Mutations in an antibody Fv modelled against ribosomal protein uS10

The target is small ribosomal subunit protein uS10 from Lachnoclostridium phytofermentans: MANQVMRITLKAYDHHLIDASAGKIIETVKKTGSKVSGPVPLPTKKEIVTVLRAVHKYKDSREQFEQRTHKRLIDIIAPTQKTVDALSRLEMPAGVYIDIKMKAK

The starting antibody Fv is: VH: QVQLVQSGAEVKKPGSSVKVSCKASGYTFTSYAISWVRQAPGQGLEYLGYINTRKGKTNYNDKFKGRVTITADKSTSTAYMELSSLRSEDTAVYYCARGFIMDSPLKMDVWGQGTMVTVSS VL: DVVMTQSPLSLPVTLGQPASISCRSSQSLVNPFGMTFLYWFQQRPGQSPRRLIYKVSNRASGVPDRFSGSGSGTDFTLKISRVEAEDVGVYYCMQNLKLPVTFGQGTKLEIK

Folding the sequences together gives this model.
């Protein structure tokens, strides 16, 4: 545990949700006495979704939506048991996905 | 010393029930879900279900048609799996495994030593 | 249920030579954010399973770098660059994107 880094990757379509969630994680880590690095914004992934509306038969009856995936990276250096327990109690909003990797220092 | 220590081997008759315990130590019990997986002799791994140890919410593999009950006792840091209406096909080693609730409760990063359950007439 | 199919089921390998194990899923293991929920476990003779690889290619703590995972969508591979005697055992792929969690049949690795 002392030689490990916990790397948390956050992904969301809503940048307000991801930034709020990253803030909660960082606040929790600092409050429990562990060292934290980040949040580091990673490149935003963009996707374009084209939807054809079934009731419109005119050739210009389509809509395009841009869907952006925001990413944030947080490293917790040598997280304590207190920090891990506090993180386990956080409730993340439905629109935020969390991935956790444990790395050796 | 993160450990999951399971109860000892059991010999059961068809039609009876078995309850296997899984005692956690070296970590905060309510931060990790507990999953149950079995392995028949010479066979592969088969998922039974899991429990969120903080909230008590469970998920069961429908293959077992309600014969499996998974519980947790926070005060003793112990999870239990009960399998009822035993058949000879239920002869297997039963494992518990943990997963961090925030990440994925089904990552199964630490496993118990296994409990052999033998069902014979 | 998501069916996980491994090949080969038996893999005799000469010490020091590479080994490769395939796992195929009946459905994509990718979530809407592009994360892939494929895991590899090792079970040495007489022992409990241990996690080798999580989310396709990430080695678990304490796993030697001769183990690597790759793949995407429905097709995945576990590779051992140079097989050692301690690598004898059964290897399982697993998915946990959709419940119930399902495992491959296992691949028994033996030294010939």
């Amino acid at each position: 545990m002392a030689n490990q880094v916990m790397r948390i990757t956050l992904k969301a379509y809503d940048h307000h949700l991801i930034d709020a969630s990253a803030g909660k994680i960082i606040e929790t880590v600092k409050k429990t006495g562990s060292k934290v690095s980040g949040p580091v914004p990673l490149p935003t992934k963009k996707e374009i979704v084209t939807v054809l509306r079934a009731v419109h038969k005119y050739k210009d009856s389509r809509e395009q939506f841009e869907q952006r995936t925001h990413k944030r990276l947080i490293d917790i250096i040598a997280p304590t048991q207190k920090t891990v327990d506090a993180l386990s109690r956080l409730e993340m909003p439905a629109g935020v996905y969390i991935d956790i990797k444990m790395k050796a220092k | 010393q993160v450990q999951l220590v399971q109860s000892g081997a059991e010999v059961k008759k068809p039609g009876s029930s078995v309850k296997v315990s899984c005692k956690a130590s070296g970590y905060t019990f309510t931060s990790y879900a507990i999953s149950w997986v079995r392995q028949a002799p010479g066979q592969g791994l088969e998922y039974l279900g899991y429990i969120n140890t903080r909230k008590g919410k469970t998920n069961y593999n429908d293959k077992f048609k309600g014969r499996v009950t998974i519980t947790a006792d926070k005060s003793t840091s112990t999870a239990y799996m009960e399998l009822s209406s035993l058949r000879s096909e239920d002869t297997a080693v039963y494992y518990c495994a943990r997963g961090f609730i925030m990440d994925s409760p089904l990552k199964m990063d630490v496993w118990g030593q296994g409990t052999m359950v033998t069902v014979s007439s | 249920d998501v069916v996980m199919t491994q090949s080969p089921l038996s893999l005799p390998v000469t010490l020091g030579q590479p080994a490769s194990i395939s796992c195929r899923s009946s459905q994509s293991l990718v979530n809407p954010f592009g994360m892939t929920f494929l895991y590899w476990f090792q079970q040495r003779p007489g022992q409990s399973p241990r996690r080798l690889i999580y989310k396709v290619s990430n080695r678990a703590s304490g796993v030697p770098d001769r183990f690597s995972g790759s793949g995407s969508g429905t097709d995945f591979t576990l590779k051992i660059s140079r097989v050692e005697a301690e690598d004898v055992g059964v290897y399982y792929c697993m998915q946990n994107l959709k419940l119930p969690v399902t495992f491959g049949q296992g691949t028994k690795l033996e030294i010939k």

The target site includes a helix (Gln81 to Arg89), the loop after it, a strand (Tyr97 to Met102) and a patch from Lys11 to Tyr13. VH mainly covers the helix, Ile98 and Ile100, while VL meets the patch, Tyr97, Asp99 and Lys101. Binder residues are marked VH or VL, and unmarked residues belong to the target. Numbering is sequential along each chain.

All structures and binding effects here are computed, and none has been tested experimentally. Each mutant is compared with the parent sequence, the best design so far.

Should the VL P32R mutant be considered a downgrade from the parent sequence?

Prediction: No, it is a slight upgrade, and the mutation is carried forward. Proline and arginine both hydrogen-bond to Tyr13 through their backbone in CDR-L1, so the contacts do not explain the gain.

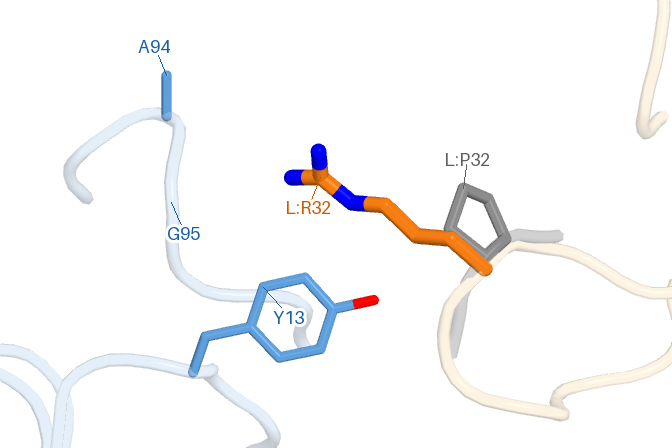
VL P32R is shown with the old side chain gray, the new one orange, and target Tyr13, Ala94 and Gly95 blue. Only one of the repeated predictions is pictured each time, with dashes for its possible hydrogen bonds; the text goes by what most predictions agree on, which may be fewer bonds.

How would you characterise the impact of VH G56D+M102L+D103S on the bound state?

Prediction: The bound state is essentially unaltered, and the parent sequence stays. In CDR-H3, VH Leu102 keeps Leu87 and Ile98 but trades Ile25, Met92 and Ile100 for Leu90. VH Ser103 removes a negative charge near Asp99 but loses a hydrogen bond to the Ile100 backbone, so gains and losses may cancel. VH position 56 makes no lasting contact either way.

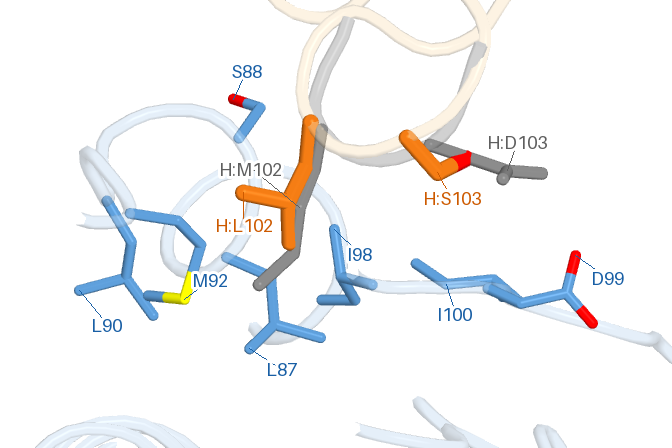
VH M102L+D103S is shown with target Leu87, Leu90, Met92 and Ile98 to Ile100.

Could VH R54E + VL Y54V+K55H cost the binder some of its grip?

Prediction: Yes, the modelled grip loosens greatly. In the parent sequence, VH Arg54 lies against Arg89, VL Tyr54 touches Lys101 and bonds to the target's Met102 backbone, and VL Lys55 bonds to Tyr97 and forms a salt bridge with Asp99. The mutant cannot be placed reliably. Losing these polar links is a plausible cause, but no single mutation can be blamed.

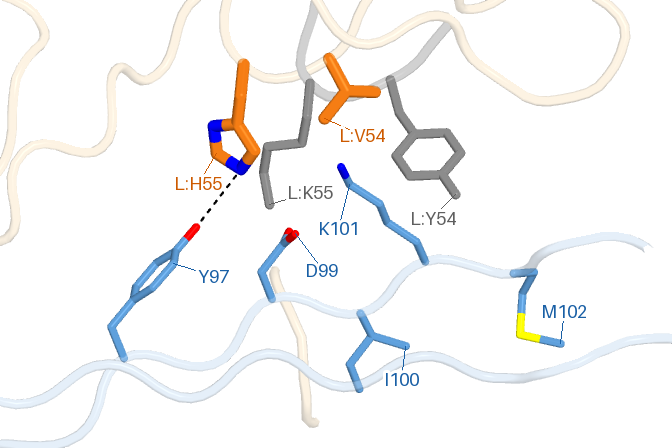
VL Y54V+K55H is shown with target Tyr97, Asp99, Lys101 and Met102.

Where does the VH K107F mutant land relative to the parent sequence?

Prediction: It lands on par and is not kept. VH Lys107 hydrogen-bonds to the Ile100 backbone, whereas phenylalanine finds no steady partner. New packing elsewhere, including VH Leu106 against Ile100, may compensate.

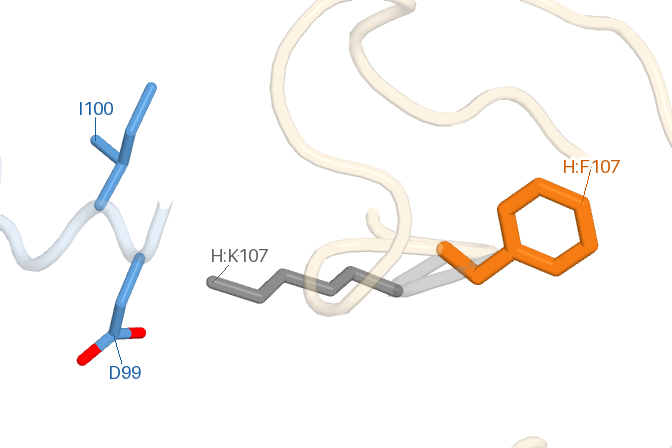
VH K107F is shown with target Asp99 and Ile100.

Is VH S31T tolerated without loss of affinity?

Prediction: No, predicted affinity falls sharply. VH Ser31 in CDR-H1 hydrogen-bonds to Asp85 and Ser88 on the helix. Threonine retains the hydroxyl but adds a methyl group, which may crowd the helix or turn the hydroxyl away. The mutant has no dependable bound structure to confirm this.

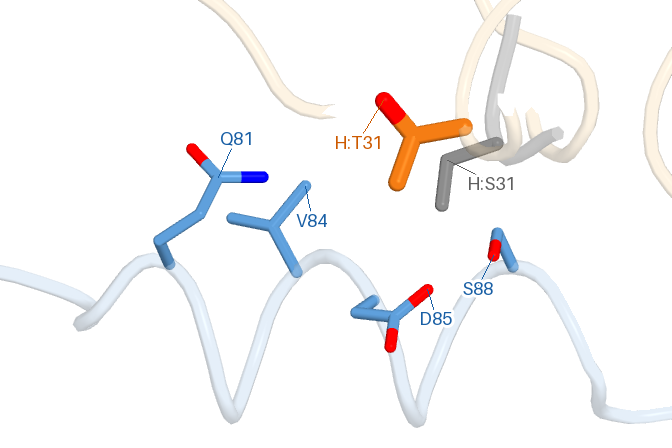
VH S31T is shown with target Gln81, Val84, Asp85 and Ser88.

Imagine a binder that differs from the parent sequence only by VH S31T+D103S + VL F37Y. How would its affinity compare?

Prediction: Much lower affinity is expected. Its placement is uncertain, leaving in doubt the bonds from VH Ser31 to the helix and from VH Asp103 to Ile100, along with the packing of VL Phe37 against Tyr97. VH S31T alone causes a large drop, so little can be inferred about the other mutations.

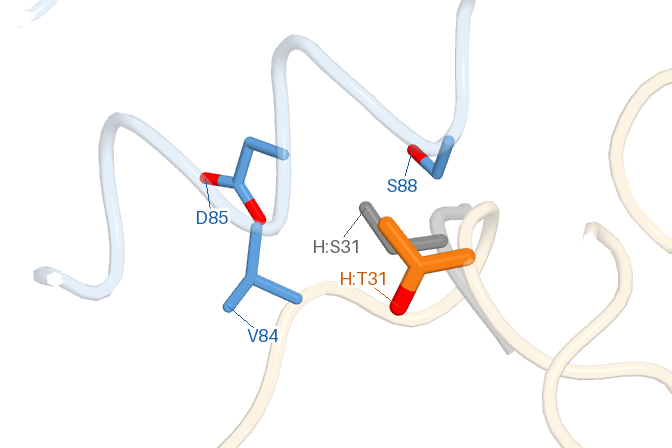
VH S31T is shown with target Val84, Asp85 and Ser88.

Is the VH T28S+R54Y+D103S mutant a downgrade from the parent sequence?

Prediction: Yes, it is a downgrade. VH Ser28 keeps the hydrogen bond to Asp85 without threonine's packing, and VH Tyr54 rests against Arg89 as arginine does. VH Ser103 loses the bond to the Ile100 backbone, and bonds from VH Lys107, VL Tyr54 and VL Asn58 to the same strand also disappear. These losses may outweigh new contacts such as a bond from VH Thr30 to Arg89.

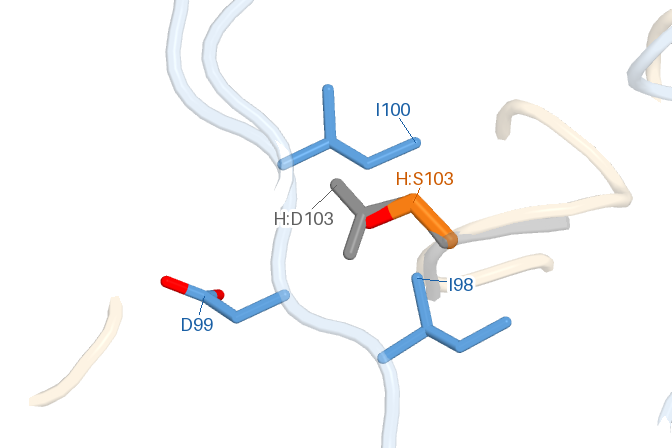
VH D103S is shown with target Ile98, Asp99 and Ile100.

What does VL N31F do to the bound state?

Prediction: Its computed stability is about the same, and the mutation is not kept. VL Asn31 only grazes Tyr97, while phenylalanine packs against it. However, VL Phe37 loses its own contact with Tyr97, so one ring may simply be replacing another.

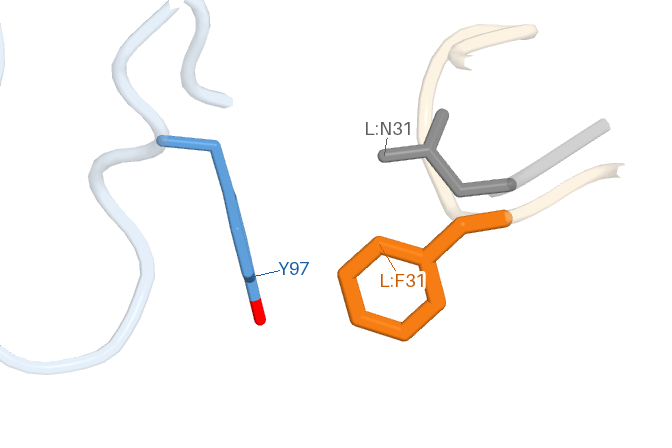
VL N31F is shown with target Tyr97.

Could VH T28S+K55R + VL F37V loosen the binder's grip?

Prediction: No, the modelled grip stays much as before, and the parent sequence stands. VH Ser28 still bonds to Asp85, VH Arg55 gives up lysine's salt bridge with Glu91, and the smaller VL Val37 hardly reaches Tyr97. A new salt bridge from VH Lys107 to Asp99 and new hydrogen bonds to Gln81 and Tyr97 may make up the difference.

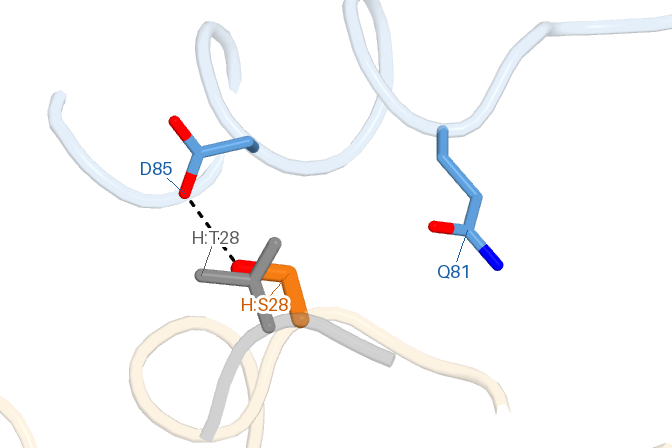
VH T28S is shown with target Gln81 and Asp85.

Where does the VL F33R mutant stand against the parent sequence?

Prediction: It stands far below. VL Phe33 nestles among Lys11, Ala12, Tyr13, Thr69 and Tyr97, with its backbone bonded to Lys11. With arginine, no convincing complex emerges. A positive charge probably suits this spot poorly, since it would be partly buried beside Lys11.

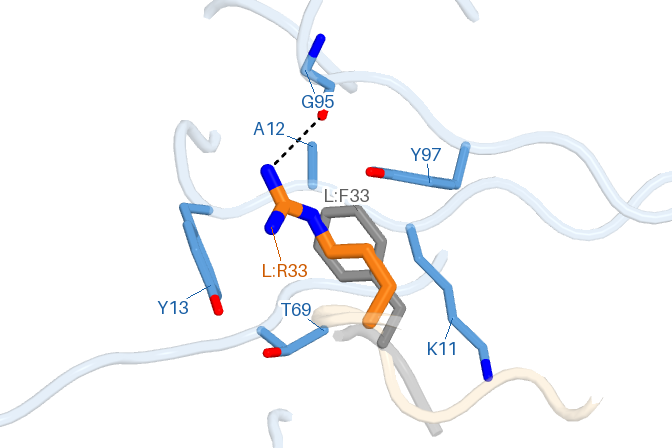
VL F33R is shown with target Lys11, Ala12, Tyr13, Thr69 and Tyr97.

Can the binder take VL Y54W without losing affinity?

Prediction: No, computed affinity drops. Tryptophan at this framework position still lies against Lys101, but lacks tyrosine's hydroxyl and loses the hydrogen bond to the target's Met102 backbone. Bonds from VL Asn58 to Lys101 and VH Ser31 to Asp85 also go, suggesting that the larger ring shifts the fit.

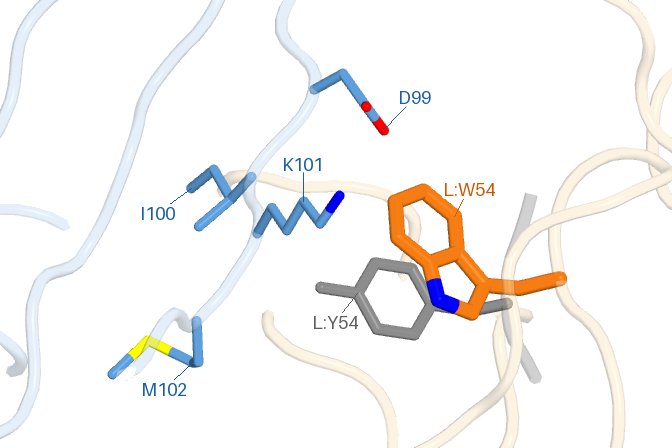
VL Y54W is shown with target Asp99 to Met102.

Suppose only VL M35L separates a mutant from the parent sequence. How would their affinities compare?

Prediction: Comparable affinity is expected, and the mutation is not kept. Leucine, similarly hydrophobic, preserves methionine's packing with Tyr97 and Asp99 and adds Lys11. Any benefit may be offset by lost hydrogen bonds from VL Lys55 to Tyr97 and VL Asn58 to Lys101.

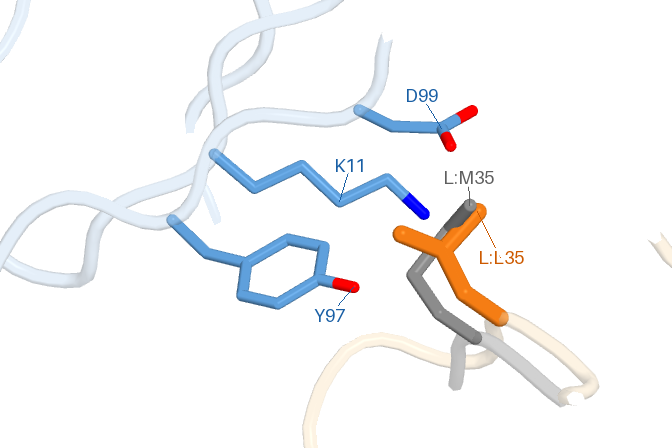
VL M35L is shown with target Lys11, Tyr97 and Asp99.

Should the VL F33M mutant count as a downgrade?

Prediction: No, it is an upgrade and becomes the parent sequence. Methionine keeps the backbone bond to Lys11 and the packing with Lys11, Ala12, Tyr13 and Tyr97, though not Thr69. Tyr97 gains contact with VL Arg32 but loses packing with VL Phe37 and its bond to VL Lys55. A flexible, uncharged side chain may settle more easily here, although the contacts alone do not explain the gain.

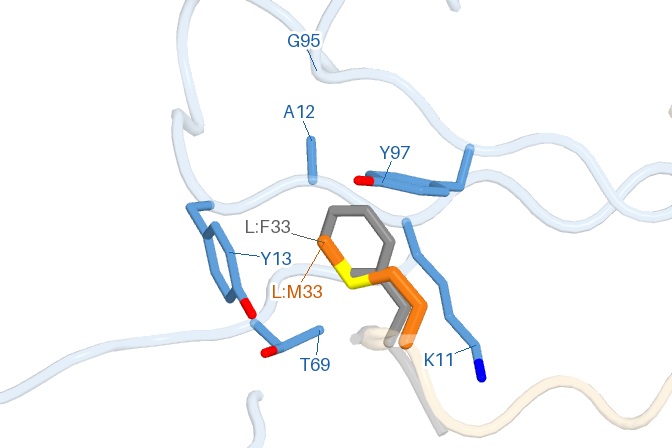
VL F33M is shown with target Lys11, Ala12, Tyr13, Thr69 and Tyr97.

How does VL M35D affect the bound state?

Prediction: Its modelled stability hardly changes, and the parent sequence stays. Aspartate exchanges methionine's packing against Lys11, Tyr97 and Asp99 for a salt bridge with Lys11. It also sits near the negative Asp99, so attraction and repulsion may balance.

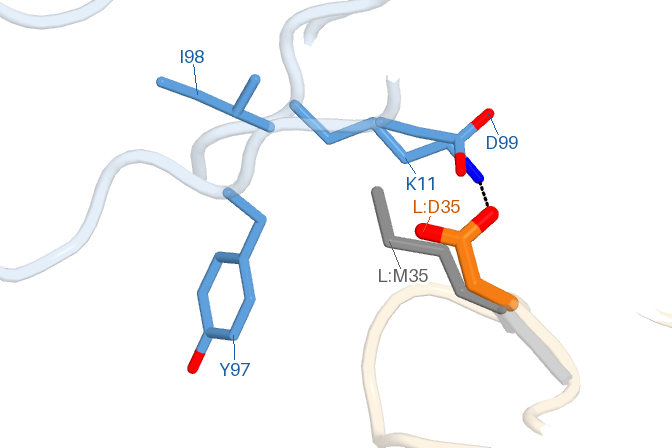
VL M35D is shown with target Lys11, Tyr97, Ile98 and Asp99.

Could VH M102L + VL L29V+A60D cost the binder some grip?

Prediction: No, the modelled grip tightens, and all three mutations are carried forward. VH Leu102 keeps Leu87, Ile98 and Ile100 and trades Ile25 for Leu90 and Met92, while VH Phe100 gains Leu87. Neither VL position steadily touches the target before or after. Branched leucine may fit this hydrophobic pocket well, but it is never tested alone, and the earlier mutant containing it shows no gain.

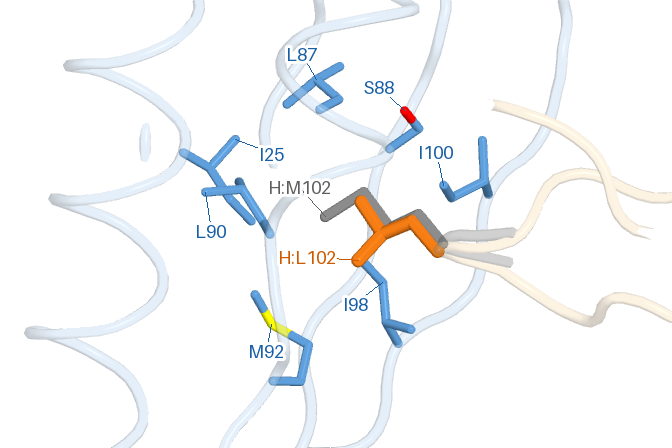
VH M102L is shown with target Ile25, Leu87, Leu90, Met92, Ile98 and Ile100.

Where does VH L102F+K107S + VL M33F land relative to the parent sequence?

Prediction: It lands on par and is not kept. VH Phe102 occupies the same pocket, reaching Ile25 instead of Met92, and VH Ser107 loses the bond to the Ile100 backbone. VL Phe33 regains Thr69. Since methionine is favored at that VL position when tested alone, opposing effects may be hidden here.

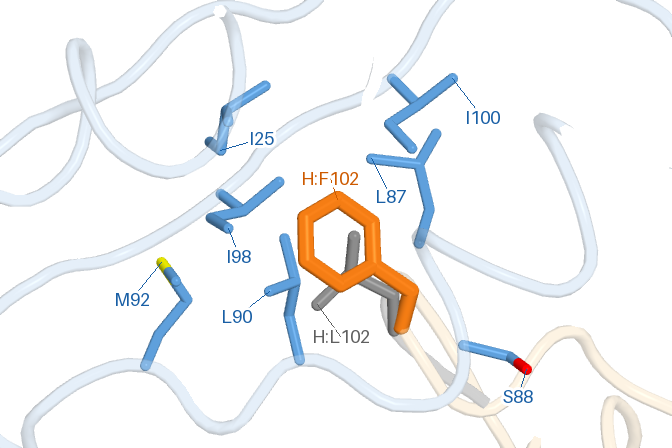
VH L102F is shown with target Ile25, Leu87, Leu90, Met92, Ile98 and Ile100.

The best design overall carries VH M102L + VL L29V+P32R+F33M+A60D. It is predicted to bind far better than the start, with moderate confidence in the modelled interface.

Its sequence is: VH: QVQLVQSGAEVKKPGSSVKVSCKASGYTFTSYAISWVRQAPGQGLEYLGYINTRKGKTNYNDKFKGRVTITADKSTSTAYMELSSLRSEDTAVYYCARGFILDSPLKMDVWGQGTMVTVSS VL: DVVMTQSPLSLPVTLGQPASISCRSSQSVVNRMGMTFLYWFQQRPGQSPRRLIYKVSNRDSGVPDRFSGSGSGTDFTLKISRVEAEDVGVYYCMQNLKLPVTFGQGTKLEIK

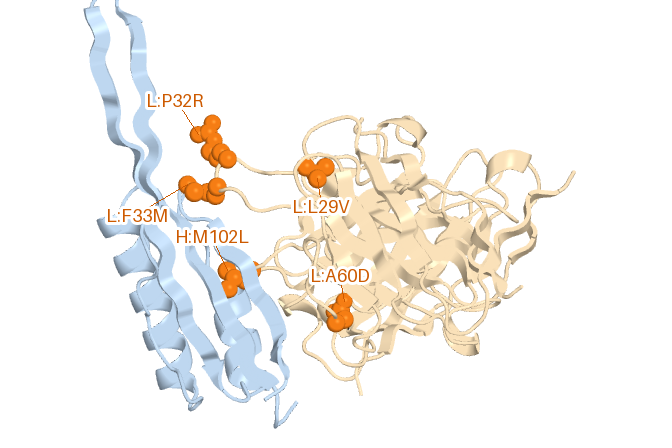
The final complex is shown with the target pale blue, the binder pale orange, and side chains that differ from the start as orange spheres.

Against this target, the predictions favor hydrophobic anchors surrounded by polar contacts. VH Phe100 and a sizeable nonpolar residue at VH position 102, leucine in the best design, cover the surface around Leu87, Ile98 and Ile100. VL position 33 favors a nonpolar side chain against Lys11 to Tyr13 and Tyr97, with methionine ahead of phenylalanine. Beside it, VL Arg32 has a slight edge over proline.

The models also favor a small hydroxyl side chain, VH Ser31, facing Asp85 and Ser88, and VL Tyr54 bonding to the strand's backbone. The salt bridge from VL Lys55 to Asp99 looks worth keeping, though it is never tested alone. VH position 107 and VL positions 31 and 35 appear more forgiving. The changes predicted to be best avoided are threonine at VH position 31, arginine at VL position 33, tryptophan at VL position 54, and the combinations VH R54E + VL Y54V+K55H and VH T28S+R54Y+D103S.